Binder design against a Vibrio DUF3601 domain-containing protein

The target was a DUF3601 domain-containing protein from Vibrio.

Target sequence: MNNTCQNKSFGVLHPGVRYRVKKEFYDYNGERYQVDEEMVFIDHNFVPYESGLSLFFRTHNRELQIMLCNREGLQQHIVHELGAYFERQQ

Starting minibinder: NEEEEELEREYQELKREFRRLLRELQWIAYKYGYENFDEDTYEMMAEIEALEAMIEELEEQLAYYRRLRQ

All structures and effects on binding described here were predicted by computer, and none was measured.

The first trial, L22F/R23H/Y30H, came out far behind the starting design in the prediction. On the binder's first helix, Leu22 had rested against target Val47, Tyr49 and Met67, and Arg23 had met target Gln65 and Met67. Binder Tyr30 had covered target Ile42 and Phe56 while hydrogen bonding to Glu63. The mutant could not be placed reliably on the target, and no single mutation could be blamed.

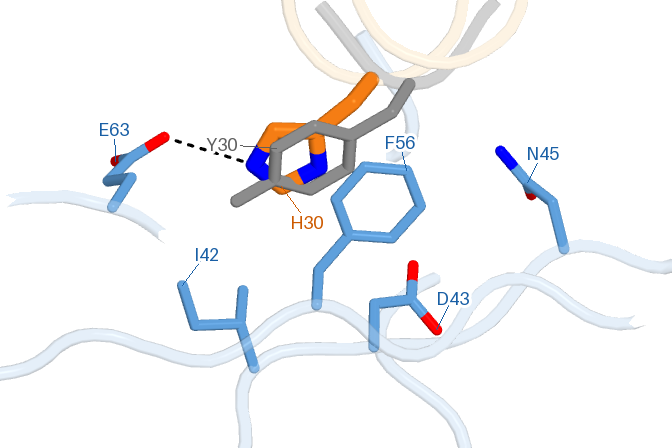
Y30H near target Ile42, Phe56 and Glu63, with the old side chain in gray, the new one in orange and target residues in blue. Here and below, any dashes link polar atoms that lie close in one sampled model; the description keeps to bonds found in a majority of the models.

K31V/Y34L/I48H also finished far behind the start. Binder Lys31 had formed a salt bridge with target Glu63, Tyr34 in the binder's loop had hydrogen bonded to the backbone of target Phe46, and Ile48 on its second helix had leaned on target Tyr49. No dependable complex emerged, but valine and leucine side chains cannot make those polar bonds, which may account for part of the loss.

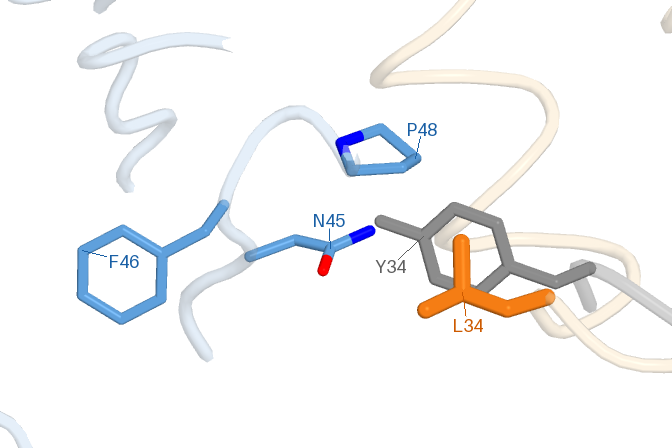
Y34L beside target Asn45, Phe46 and Pro48.

L22V, made alone, came out ahead in the prediction and became the best design so far. Valine kept leucine's contacts with target Tyr49 and Met67 and gave up the one with Val47. A lost contact does not explain a gain, but a shorter hydrophobic side chain may have let the first helix sit more comfortably against this patch.

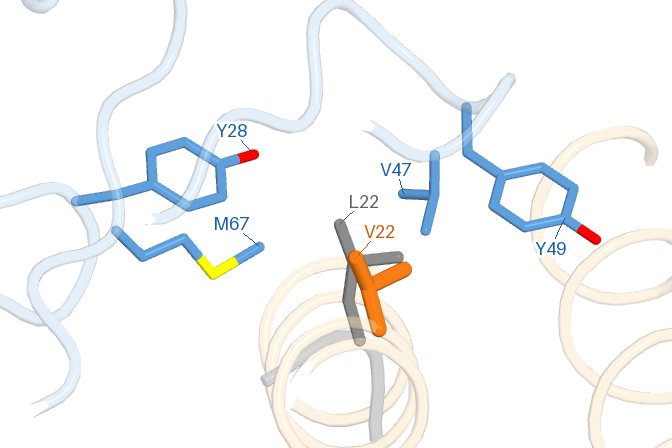
L22V among target Tyr28, Val47, Tyr49 and Met67.

Adding E2P/F18L/Q26G put the design far ahead in the prediction, and all three mutations were carried forward. Binder position 2 had no lasting contact with the target before or after. Leu18 stayed against target Glu50 but lacked phenylalanine's contact with Tyr49. Binder Gln26 had hydrogen bonded to Asn45 and Ser54 on the target's strands, whereas glycine only grazed that surface.

Around these sites, binder Val22 traded target Tyr49 for Tyr28, Leu25 reached target Pro48, and Trp27 reached target Leu64. Binder Arg23 stopped packing against target Gln65, and Lys31 lost its salt bridge. Removing the glutamine side chain may have let the helix resettle on the strands, outweighing glycine's usual cost to helix stability, although the trial did not separate the three mutations.

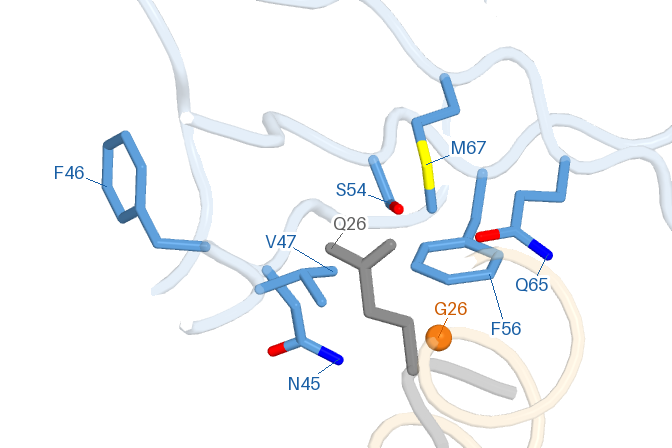
Q26G facing target Asn45, Val47, Ser54, Phe56 and Gln65.

With R19M/V22L/Y30G, the prediction fell far behind the best design so far. Binder Met19 lay against target Tyr28 and Asn29 without the hydrogen bond that the Arg19 backbone had made to Asn29. Leu22 added contacts with target Tyr49 and Glu50, while Gly30 gave up tyrosine's packing on target Ile42 and Phe56 and its hydrogen bond to Glu63. Losing that ring was a plausible cost, as was returning to leucine, which had already fared worse than valine.

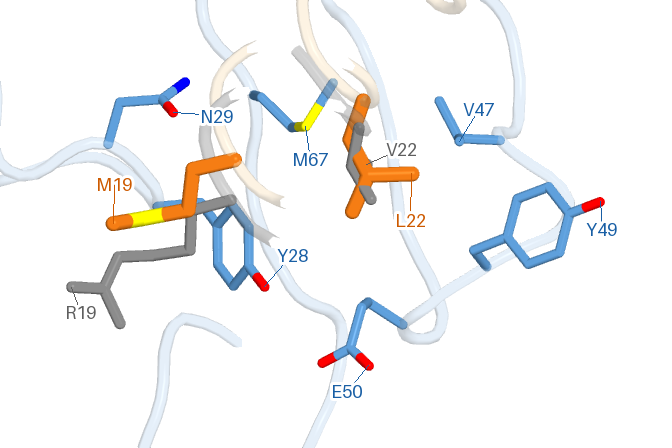
V22L and R19M near target Tyr28, Asn29, Tyr49, Glu50 and Met67.

V22W/A29Y came out far behind as well. Binder Val22 had fitted against target Tyr28 and Met67, and Ala29 had only brushed target Asn45. The mutant gave no trustworthy arrangement to inspect, but two large rings replacing small side chains may have crowded the helix away from the target.

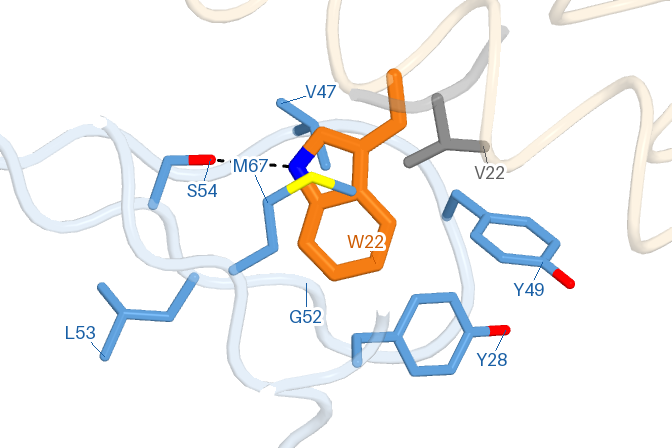
V22W amid target Tyr28, Val47, Tyr49, Ser54 and Met67.

R23K/W27Y moved ahead in the prediction, and both mutations were kept. Like arginine, binder Lys23 touched target Asn29 and hydrogen bonded through its own backbone to Gln65. It also packed against target Gln65 and Met67 and gave a side-chain hydrogen bond to the Gln65 backbone. Binder Tyr27 merely skimmed target Glu63 and Gln65, where tryptophan had lain across Phe56, Glu63, Leu64 and Gln65.

Elsewhere, binder Val22 and Leu25 picked up target Val47, and the Gly26 backbone bonded to target Asn45, while Val22 left target Met67 and Tyr30 left target Ile42. The new hydrogen bonds may have been worth more than tryptophan's broad packing, but neither mutation could be credited alone.

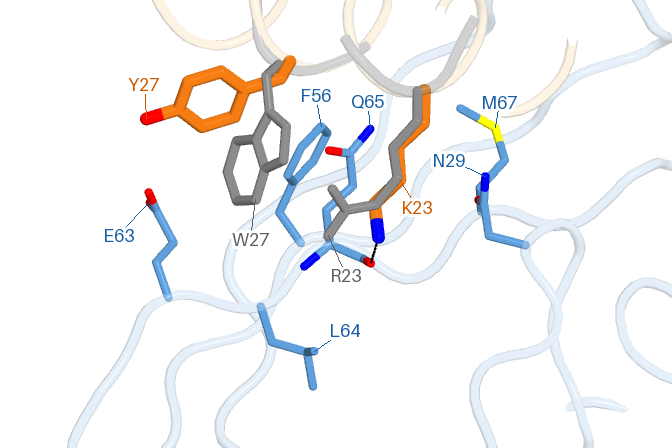
R23K and W27Y beside target Asn29, Phe56, Glu63, Gln65 and Met67.

Y27R came out about level with the best design so far and was not adopted. Arginine, like tyrosine, made only glancing contact with target Gln65. Binder Tyr30 gained target Asp43, and the salt bridge from binder Lys31 to target Glu63, which had reappeared in the best design so far, was lost. The tie suggested that a tyrosine ring was not essential at position 27.

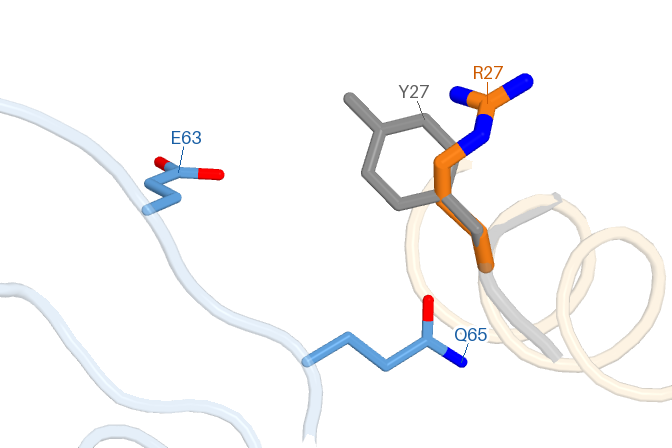
Y27R next to target Glu63 and Gln65.

The prediction placed Y30F/K31M/I48R far behind. These mutations removed the binder's Tyr30 hydroxyl and Lys31 charge, both partners of target Glu63, and put a charged residue where Ile48 had packed against target Tyr49. Leaving Glu63 without those partners was a possible cause, though there was no reliable model of the complex to confirm it.

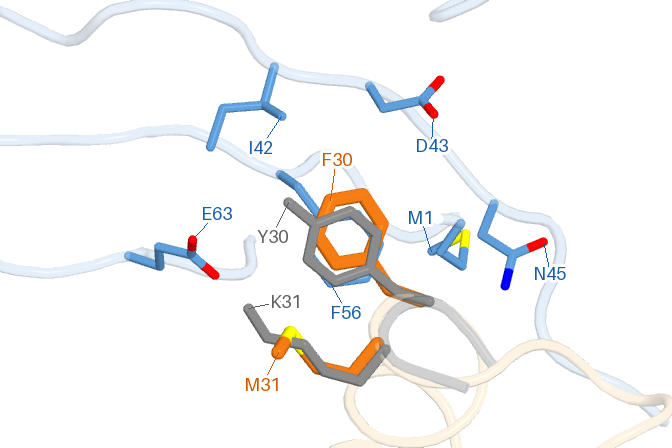
Y30F and K31M near target Ile42, Asp43, Phe56 and Glu63.

M45Y, a single mutation on the binder's second helix, came out behind. Both methionine and tyrosine rested on target Tyr49, and binder Glu52 gained a contact with the same ring, so the contacts did not explain the loss. Flexible methionine may simply have fitted against Tyr49 better than a rigid ring did.

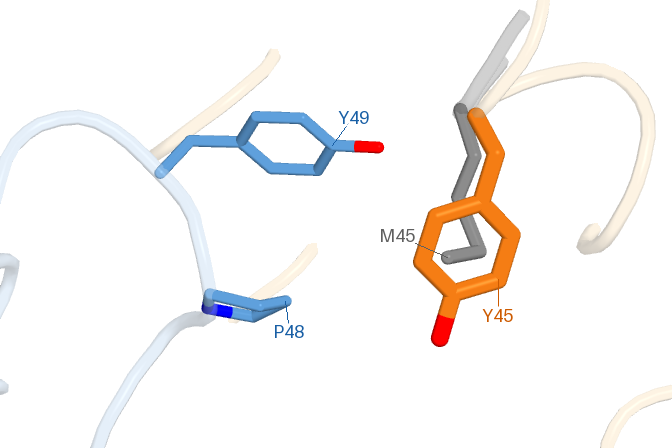
M45Y beside target Pro48 and Tyr49.

R19Y/K23L/G26L landed far behind in the prediction. Binder Arg19 had engaged target Tyr28 and Asn29, Lys23 had bonded to target Gln65, and the Gly26 backbone had bonded to target Asn45. The mutant's position on the target was uncertain. Leucine at 23 could not supply lysine's side-chain hydrogen bond, and leucine at 26 may have obstructed the helix's close approach to the strands.

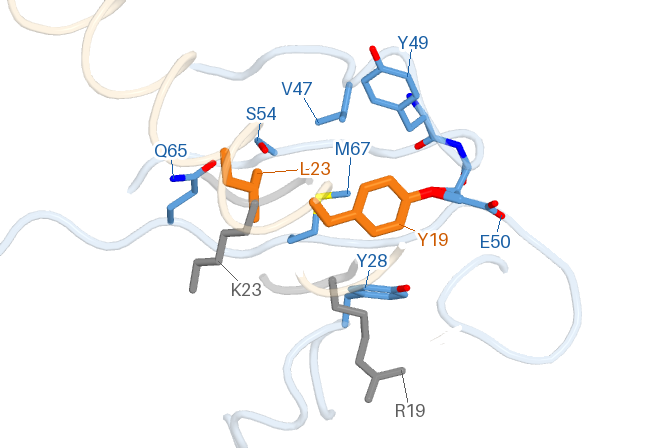
K23L and R19Y near target Tyr28, Tyr49, Gln65 and Met67.

R19A/L25Y/I48K likewise trailed far behind. Binder Leu25 had nestled against target Val47, Pro48 and Tyr49, with Ile48 also on Tyr49 and Arg19 on target Tyr28. A bulkier ring and a new charge may have disturbed the hydrophobic packing around Tyr49, and alanine had little to offer Tyr28. With no credible placement of the mutant, these remained guesses.

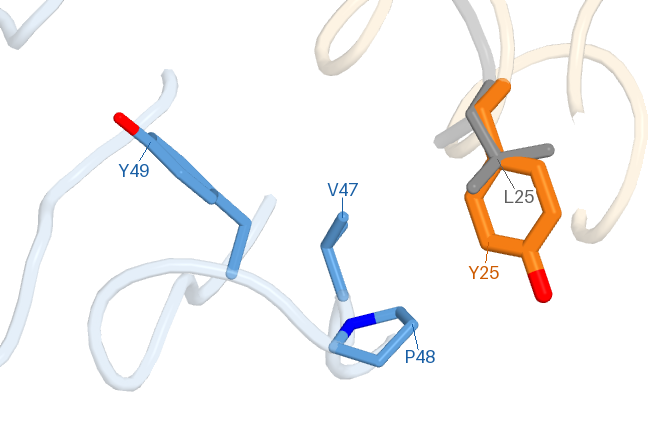
L25Y next to target Val47, Pro48 and Tyr49.

K15M/K23R/Y27W came out behind the best design so far. Binder Met15 lightly touched target Glu50, where lysine had made no stable contact. The other two mutations restored the starting residues. Trp27 again spread from target Phe56 to Gln65, and Arg23 lacked lysine's hydrogen bond to the Gln65 backbone. Binder Val22 and Leu25 lost target Val47, and Gly26 lost its bond to target Asn45. This mirrored the earlier gain and supported keeping Lys23 and Tyr27 as a pair.

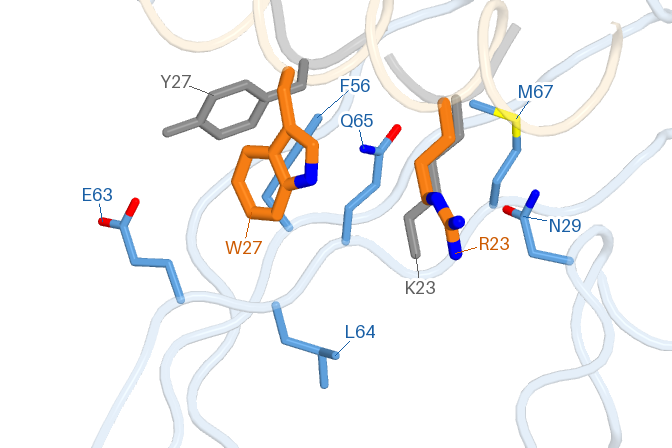
K23R and Y27W beside target Asn29, Phe56, Glu63, Leu64 and Gln65.

For V22I/Y27W/M45I, the predicted result was far behind. Binder Ile22 lay against target Tyr49 and Met67 instead of Tyr28 and Val47, Trp27 regained its broad packing, and Ile45 scarcely reached target Tyr49. Binder Leu18 came off target Glu50, and Leu25 came off Val47. Lys23 was still present but lost its bond to the target Gln65 backbone, suggesting that added bulk at 22 or 27 had shifted the helix.

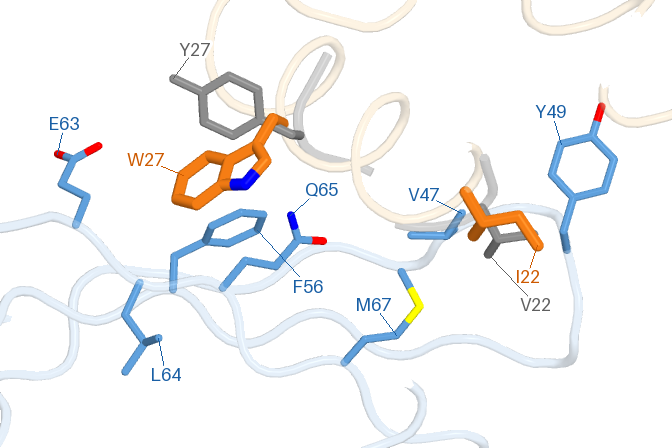
V22I and Y27W near target Tyr49, Phe56, Gln65 and Met67.

R19Y/V22I/M45V also ended far behind. Binder Tyr19 preserved arginine's contacts with target Tyr28 and Asn29. Ile22 left Tyr28 and spread over target Val47, Tyr49, Glu50 and Met67, while binder Leu25 lost target Val47 and Pro48, and Val45 hardly met Tyr49. This trial and the previous one shared isoleucine at 22 and a shorter, branched residue at 45, so either feature could have contributed.

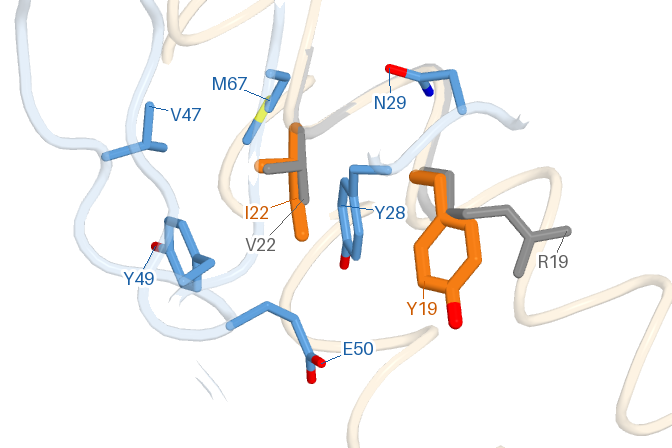
V22I and R19Y among target Tyr28, Asn29, Val47, Tyr49 and Met67.

L18F/Y27F/K31H came out behind in the prediction. Binder Phe18 touched target Glu50 as leucine had, Phe27 settled on target Phe56 and Gln65, and His31 made a hydrogen bond to target Glu63 in place of the salt bridge. Binder Val22 moved from target Tyr28 and Val47 to Tyr49 and Met67, and Lys23 lost its bond to the Gln65 backbone. Firmer packing at 27 again coincided with the loss of that bond, although giving up lysine's charge at 31 may also have mattered.

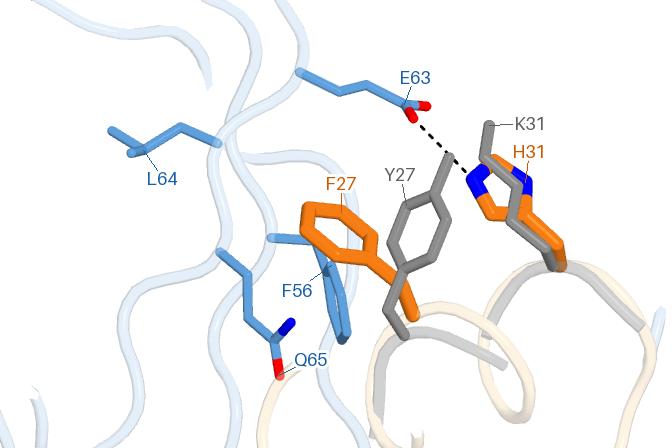
Y27F and K31H beside target Phe56, Glu63, Leu64 and Gln65.

The best design overall carried E2P/F18L/L22V/R23K/Q26G/W27Y. It came out far ahead of the start in the prediction, with a confidently modelled interface.

Final minibinder: NPEEEELEREYQELKRELRRLVKELGYIAYKYGYENFDEDTYEMMAEIEALEAMIEELEEQLAYYRRLRQ

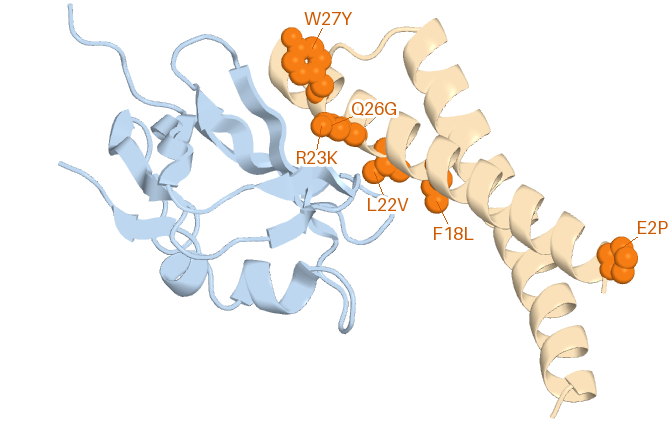
The whole final complex, with the target in pale blue, the binder in pale orange and side chains that differ from the start as orange spheres.

The predictions favored a first helix with small residues in the middle of its binding face: valine at binder position 22, against target Tyr28 and Val47, and glycine at 26, with its backbone bonded to target Asn45. Only valine's benefit was shown in isolation. They also favored lysine at 23, reaching the target Gln65 backbone, together with a lightly engaged residue at 27, where tyrosine and arginine did about equally well.

Around this center, the favored binder held target Glu63 with the Tyr30 hydroxyl and the Lys31 charge, covered target Phe56 with the Tyr30 ring, and bonded to the target Phe46 backbone through Tyr34. Hydrophobic binder residues Leu25, Met45 and Ile48 gathered around target Tyr49, with binder Glu49 adding a hydrogen bond. Binder Leu18 lay on target Glu50, and Arg19 on target Tyr28. Most of these positions were changed only in combination, and Glu49 never, so their individual requirements remained uncertain.

The predictions disfavored tyrosine at binder position 45, as well as combinations that enlarged 22, 25, 26 or 29, put tryptophan or phenylalanine at 27, shortened 45, made 48 polar or charged, or removed the partners of target Glu63. Broader packing by one side chain often came with lost contacts at its neighbors, and the predictions tended to prefer a compact fit that kept the hydrogen bonds to the target's strands.